# Nanobody designs against a DUF2922 domain-containing protein

The target is a DUF2922 domain-containing protein from Eubacteriales.

Target sequence: MAITTKKVLRMTFSNAAGKAVTISLNQPKEGITVAEIESVMDQIISKDIFFTSGGGLVSKRDIKIVDTTTEDLYEQPEG

Starting nanobody, numbered sequentially along the chain: QVQLQESGGGLVQAGGSLRLSCAASGSSFIPAIMGWYRQAPGKLRELVAAINIKGIAKYADSVKGRFTISRDNAKNTVYLQMNSLKAEDTAVYYCNALEETTDGWQAYWGQGTQVTVSS

The two are predicted to dock like this:
């Protein structure tokens, strides 16, 4: 029996066209704070390092931690 | 799943140079944006430099003229040449990669490499 847990940090921005752009990070560092996440997001915006089809990223929209628990009920033997 | 491995950190005297490398493995495609952030104790993580797949680079103001980011797309490797190092450059340096996927964008971070600049 295998039970796995996966945390994903989702950082959503608005681009210049008003469309949502989400950057996901698997297994974020334990103890990461909202302030740390906001700081990185603000720098991605201000340094204009990111191009999308709707222009650059202009504002922060949403920050979420999504936890997923998966239980594997059958594992194929490894050959 | 992309794995990032930094190397090249260490102890260096002020005015000295270091070259950081970060290799991305476990992916069959080239990350759209690679870059470096740094974090000193008690401070927030700061963007140092980023470079897109076309080689267009952006830098923090504090490092412009001293640091150069480059990438080798064939090796999925990003480099940071750090010259004229100052005590204020002391930090853990983290490699970052951003990959476009069908559902959005995926970020990856390395474990970090310590850079210490002694006066």
């Amino acid at each position: 029996m295998a039970i796995t847990t996966k945390k994903v940090l989702r950082m959503t921005f608005s681009n210049a066209a008003g469309k949502a752009v989400t950057i996901s990070l698997n297994q974020p560092k334990e103890g990461i704070t909202v302030a740390e996440i906001e700081s990185v997001m603000d720098q991605i915006i201000s340094k204009d390092i990111f191009f999308t089809s709707g222009g650059g990223l202009v504002s922060k929209r949403d920050i979420k931690i999504v936890d997923t628990t998966t239980e594997d009920l059958y594992e194929q033997p490894e050959g | 799943q992309v794995q990032l491995q930094e190397s090249g950190g260490g102890l260096v005297q002020a005015g000295g140079s270091l070259r950081l490398s970060c290799a991305a493995s476990g992916s069959s495609f080239i990350p759209a944006i690679m870059g470096w952030y740094r974090q000193a104790p008690g401070k927030l993580r700061e963007l140092v430099a980023a470079i897109n797949i076309k080689g267009i680079a952006k830098y923090a103001d504090s490092v412009k003229g001293r640091f150069t980011i480059s990438r080798d797309n064939a090796k999925n490797t990003v480099y940071l040449q750090m010259n004229s190092l100052k005590a204020e450059d002391t930090a853990v340096y983290y490699c970052n990669a951003l990959e476009e996927t069908t559902d959005g964008w995926q970020a990856y971070w390395g474990q970090g490499t310590q850079v210490t600049v002694s006066s």

The structures and binding effects described here may be plausible, but all are computed and none is measured.

## 1. K58R, T102P and W105D

In the starting nanobody, K58 in CDR2 rests against target I49. In CDR3, T102 has no steady contact, while W105 pairs its backbone with target strand residues T22 and S24 and touches I23 and F50.

Predicted binding is far weaker, so the parent stays. The variant has no reliable pose. Putting a charge beside hydrophobic I23 and F50 is a likely cost, though W105D is not isolated.

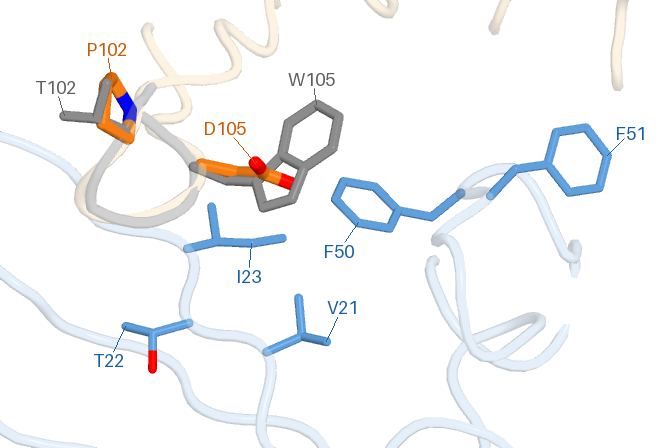
W105D and T102P laid onto the parent's pose near target T22, I23 and F50, with old side chains gray, new ones orange and target residues blue. These views use one predicted model apiece and draw its polar contacts as dashes; a bond that most other predictions lack is treated as absent in the text.

## 2. I33P and A50G

Binder I33 in CDR1 touches target F50, and A50 in CDR2 touches target I49.

The pair underperforms in silico and is dropped. P33 still meets F50, but G50 only grazes I49. Binder L47 and L98 gain contact with target I49 and I23, respectively, which may not make up for the lost methyl group or proline's backbone constraint.

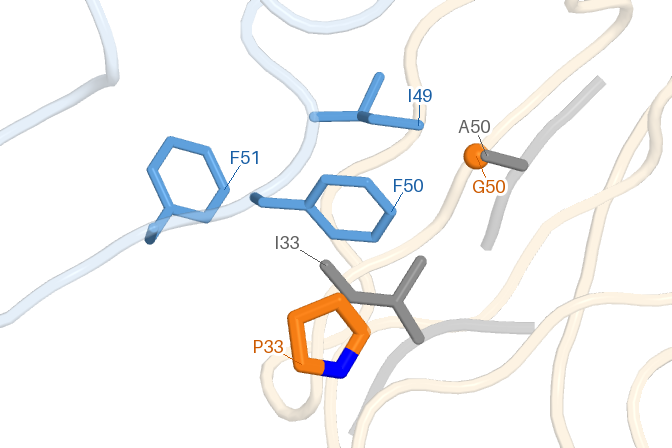
I33P and A50G beside target I49, F50 and F51.

## 3. K58W and Y108I

Binder K58 lies against target I49, and Y108 in CDR3 brushes target L25.

These mutations are predicted to impair binding severely and are discarded. With no dependable pose, contacts cannot show which is responsible.

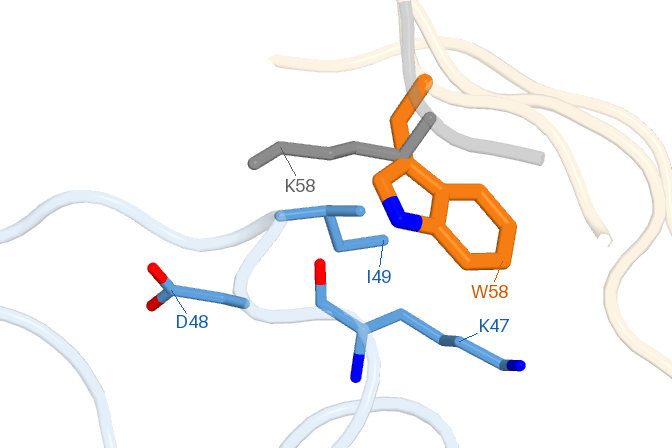
K58W beside target K47, D48 and I49.

## 4. N52H and A107L

N52 in CDR2 only skims target F51. A107 in CDR3 touches target L25 and forms a backbone hydrogen bond with S24.

The variant ranks higher and becomes the parent. H52 now lies against F51, plausibly because its ring offers a broader face than asparagine. L107 keeps the backbone bond without steady L25 contact, and binder L98 gains target I23. Either mutation could supply the benefit.

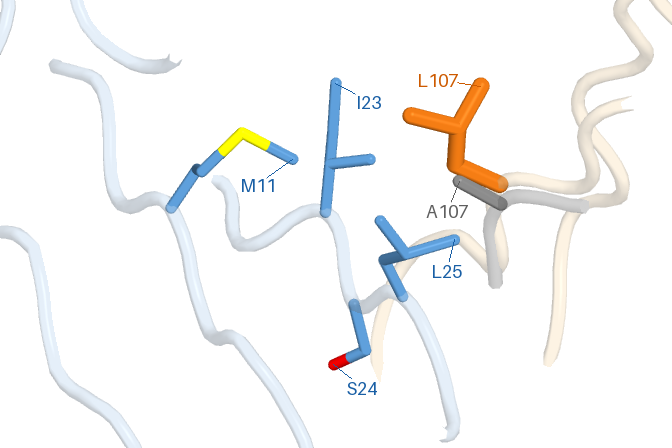
A107L beside target M11, I23, S24 and L25.

## 5. I53R and L98Y

I53 in CDR2 has no steady partner, while L98 in CDR3 touches target I23 and F50.

Predicted binding is stronger, and both mutations carry forward. Y98 keeps those contacts and reaches target I44 and I49, while binder L107 settles against L25. R53 makes no steady contact, so the larger ring covering more hydrophobic surface is the likelier explanation, though it is not tested alone.

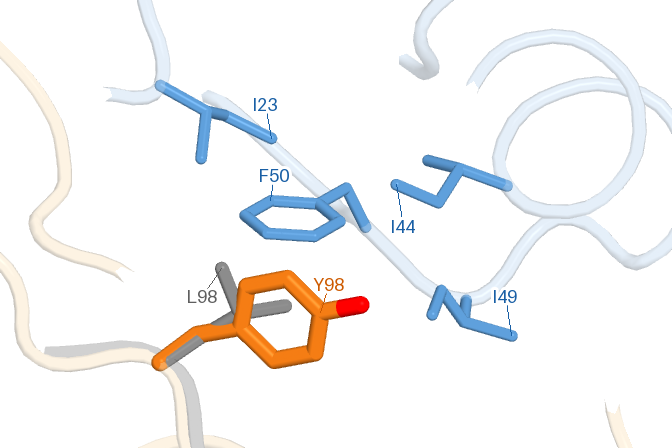
L98Y among target I23, I44, I49 and F50.

## 6. Y98F and L107D

Binder Y98 spans target I23, I44, I49 and F50. Binder L107 touches target I23 and L25 and pairs with the S24 backbone.

The variant ranks far lower and is set aside. Its pose is uncertain. Aspartate among hydrophobic strand residues seems costlier than losing a hydroxyl, but the effects cannot be separated.

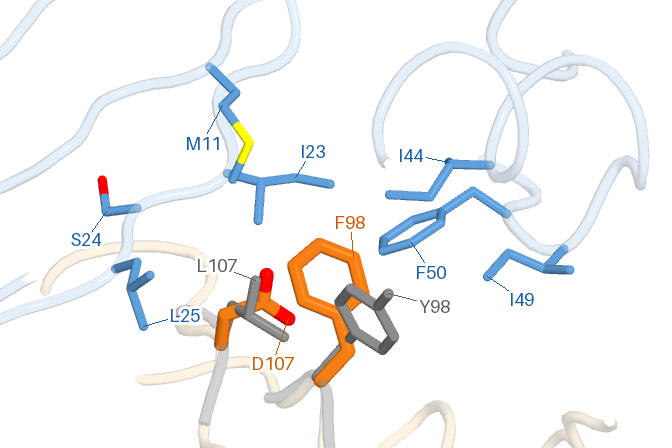
Y98F and L107D laid onto the parent's pose near target I23, L25, I44 and F50.

## 7. I33V and K58F

Binder I33 and K58 contact target F50 and I49, respectively.

The combination is expected to hurt, so the parent remains. V33 adds target I49 and F58 adds D48. Binder Y59 and D103 gain hydrogen bonds to target K47 and T22, and W105 reaches V21. However, binder Y98 loses I49 and L107 loses L25. Those hydrophobic losses may outweigh the additions.

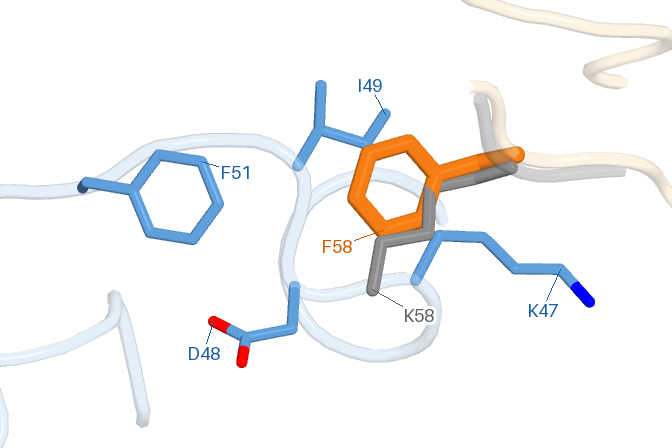
K58F near target K47, D48, I49 and F51.

## 8. K58H, Y98N and L107N

Binder K58 meets target I49, Y98 covers the patch around target F50, and L107 lies along target I23 and L25.

This variant underperforms badly in silico and is not kept. No trustworthy pose emerges, perhaps because small polar amides poorly replace the side chains covering that hydrophobic surface.

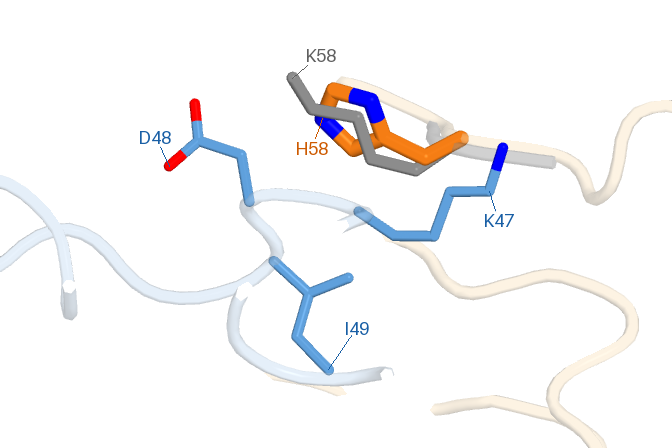
K58H laid onto the parent's pose beside target K47, D48 and I49.

## 9. G104I and Q106R

In CDR3, G104 grazes target T22. Q106 rests on target S24 and hydrogen-bonds to its backbone.

Predicted binding is essentially unchanged, and the parent is retained. I104 makes firmer contact with T22 and binder W105 gains a hydrogen bond to S24, but R106 loses glutamine's bond and only brushes S24 and N26. Gains and losses may cancel.

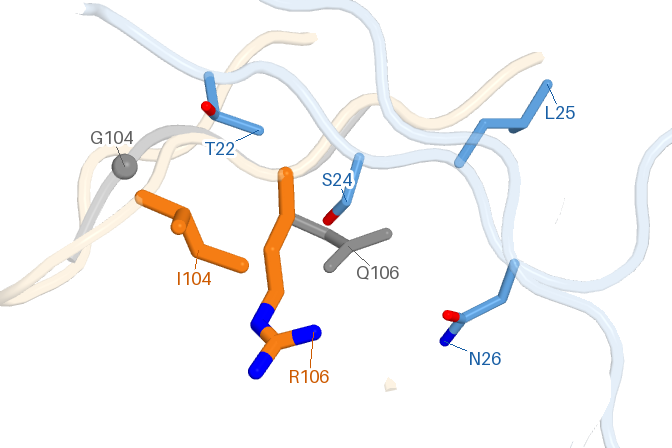
Q106R and G104I along target T22, S24, L25 and N26.

## 10. K58R, Y98Q and L107H

Binder K58 and Y98 share target I49, while Y98 and L107 share target I23.

The set is predicted to impair binding greatly and is dropped. The variant cannot be placed reliably. As in variant 8, polar replacements at 98 and 107 may suit their hydrophobic neighbors poorly, although K58 also changes both times.

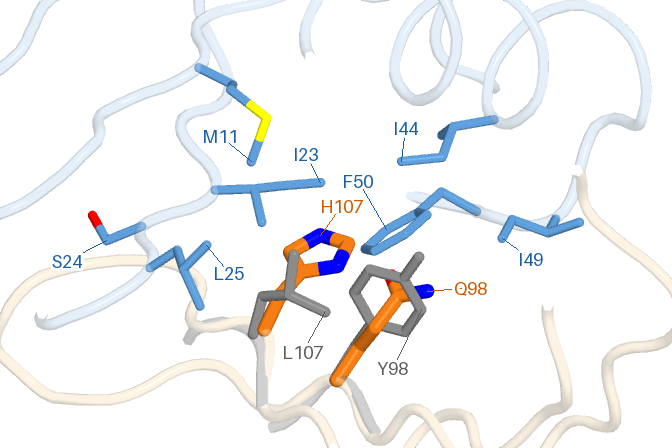
L107H and Y98Q laid onto the parent's pose near target I23, L25, I44 and F50.

## 11. Y59L, Y98D and G104M

Y59 in CDR2 and G104 in CDR3 lightly touch target K47 and T22, respectively. Binder Y98 sits against target I23, I44, I49 and F50.

Predicted binding is much weaker, leaving the parent in place. There is no credible pose to inspect, but exchanging a ring for a charge in this nonpolar patch is the main suspect.

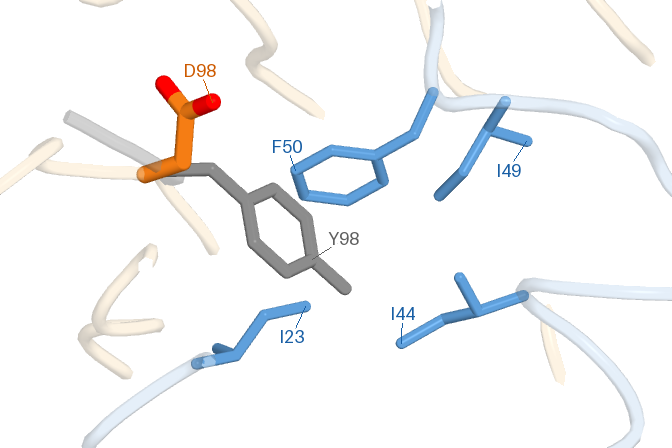
Y98D laid onto the parent's pose among target I23, I44, I49 and F50.

## 12. I33L and L107F

Binder I33 touches target F50, and L107 contacts the target strand from I23 to L25.

The pair ranks far lower and is rejected. L33 adds target I49 and F107 preserves leucine's contacts, but the salt bridge from framework D61 to target K47 disappears. The rigid ring might shift the nanobody, though local contacts do not explain so large a drop.

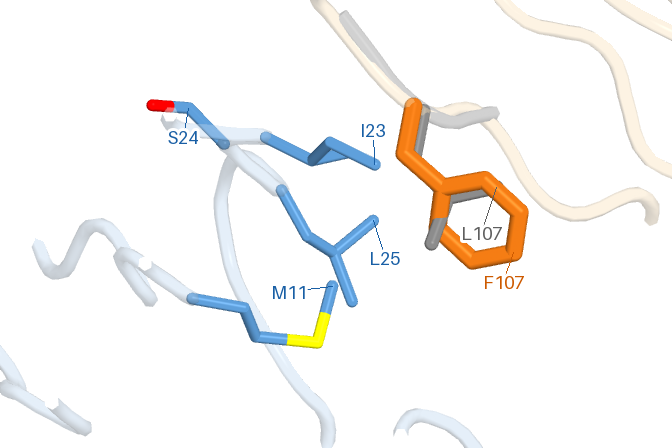
L107F beside target M11, I23, S24 and L25.

## 13. Y59W and Y98T

Binder Y59 skims target K47, while Y98 reaches across target I23, I44, I49 and F50.

These mutations are expected to hurt and are not adopted. W59 remains marginal, T98 retains only F50, and binder L107 loses target L25. Threonine is probably too short to cover the patch.

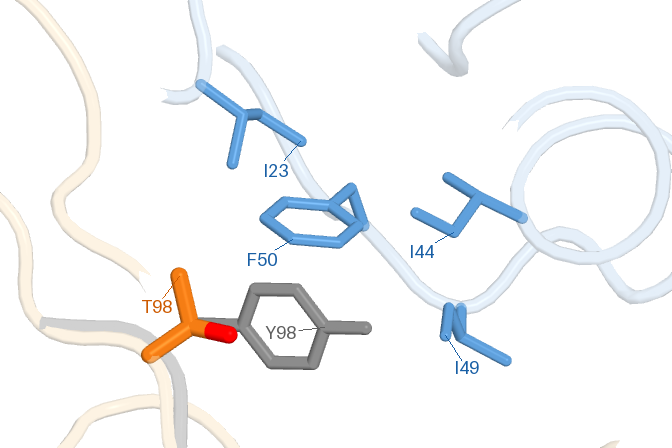
Y98T near target I23, I44, I49 and F50.

## 14. W105D and L107M

Binder W105 and L107 both pair with the target strand's backbone. Their side chains share target I23, with W105 also touching F50 and L107 touching L25.

The variant falls far below the parent in silico and is discarded. Like variant 1, it carries W105D and lacks a reliable pose, suggesting that the tryptophan matters more than the conservative change at 107.

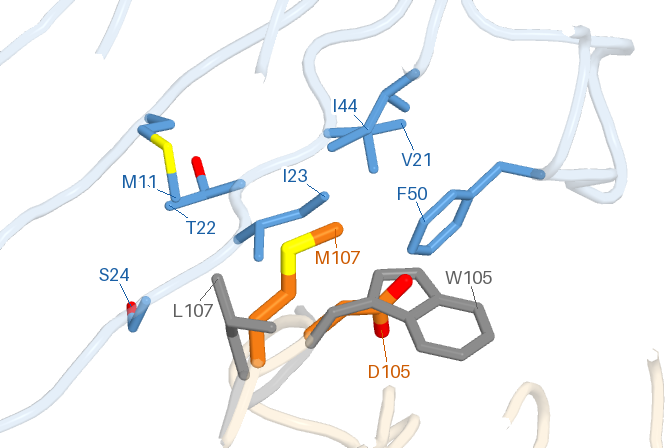
W105D and L107M laid onto the parent's pose near target M11, T22, I23, S24 and F50.

## 15. A50N and L107F

Binder A50 touches target I49, and L107 touches target I23 and L25 while bonding to S24.

Predicted binding is far weaker, so the parent stands. N50 still meets I49 and F107 keeps I23 and S24, but not L25. Binder I33 gains I49 as Y98 loses it. The D61 salt bridge to target K47 breaks again, casting suspicion on L107F, shared with variant 12.

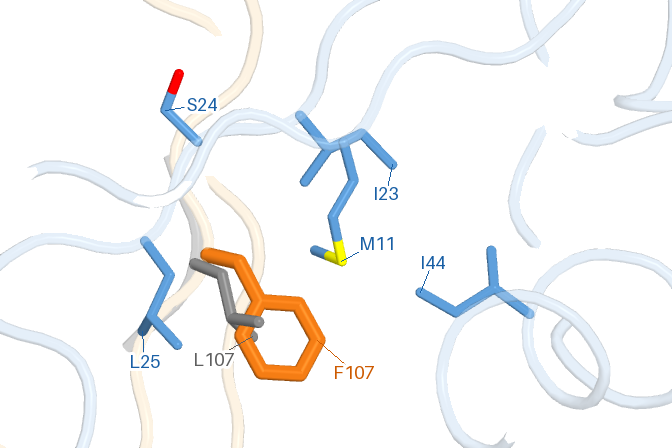
L107F near target M11, I23, S24, L25 and I44.

## 16. P31F, G104Y and L107M

P31 in CDR1 has no steady contact. Binder G104 grazes target T22, and L107 lies on target I23 and L25, bonded to S24.

This variant outperforms the parent in silico and replaces it. F31 has no steady partner, Y104 covers T22 and S24, and M107 adds target M11 to leucine's contacts. Binder Y98 gives up I44 and I49. Broader strand coverage, helped by methionine's flexibility, may explain the gain, but no mutation is isolated.

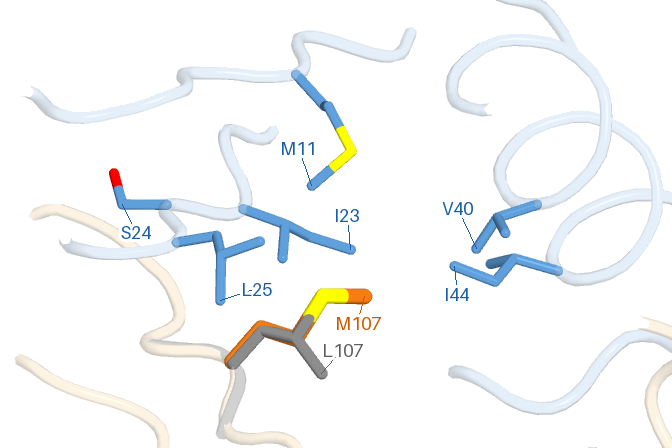
L107M among target M11, I23, L25, V40 and I44.

## What the predictions favor

Variant 16 is the best design overall and ranks far above the start. It carries P31F, N52H, I53R, L98Y, G104Y and A107M.

Final sequence: QVQLQESGGGLVQAGGSLRLSCAASGSSFIFAIMGWYRQAPGKLRELVAAIHRKGIAKYADSVKGRFTISRDNAKNTVYLQMNSLKAEDTAVYYCNAYEETTDYWQMYWGQGTQVTVSS

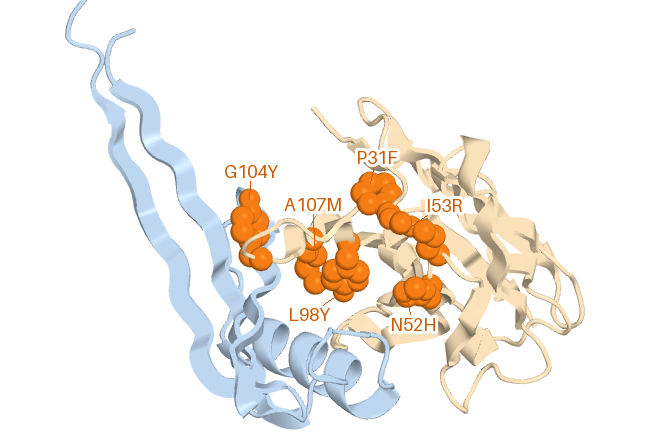
The final complex, with the target pale blue, the binder pale orange and side chains that differ from the start as orange spheres.

The predictions favor a CDR3 that pairs with the target backbone at T22 and S24 and covers the neighboring hydrophobic surface. That means tryptophan at binder 105 and tyrosine at 98 against target I23 and F50, and methionine or leucine at 107 against I23 and L25. Binder Y104 and Q106 add contact along the strand.

At the target's I49–F51 loop, the favored set is binder I33, A50, H52, I56 and K58. Framework Y37, L44, R45 and L47 hold the target helix, W109 meets target L25, and D61 supplies a negative charge for target K47.

The changes to avoid appear to be aspartate at binder 105, small or strongly polar replacements for Y98, and polar residues or phenylalanine at 107. Every variant replacing I33, A50 or K58 also ranks lower. Because all these mutations come in combinations, each individual preference remains an inference.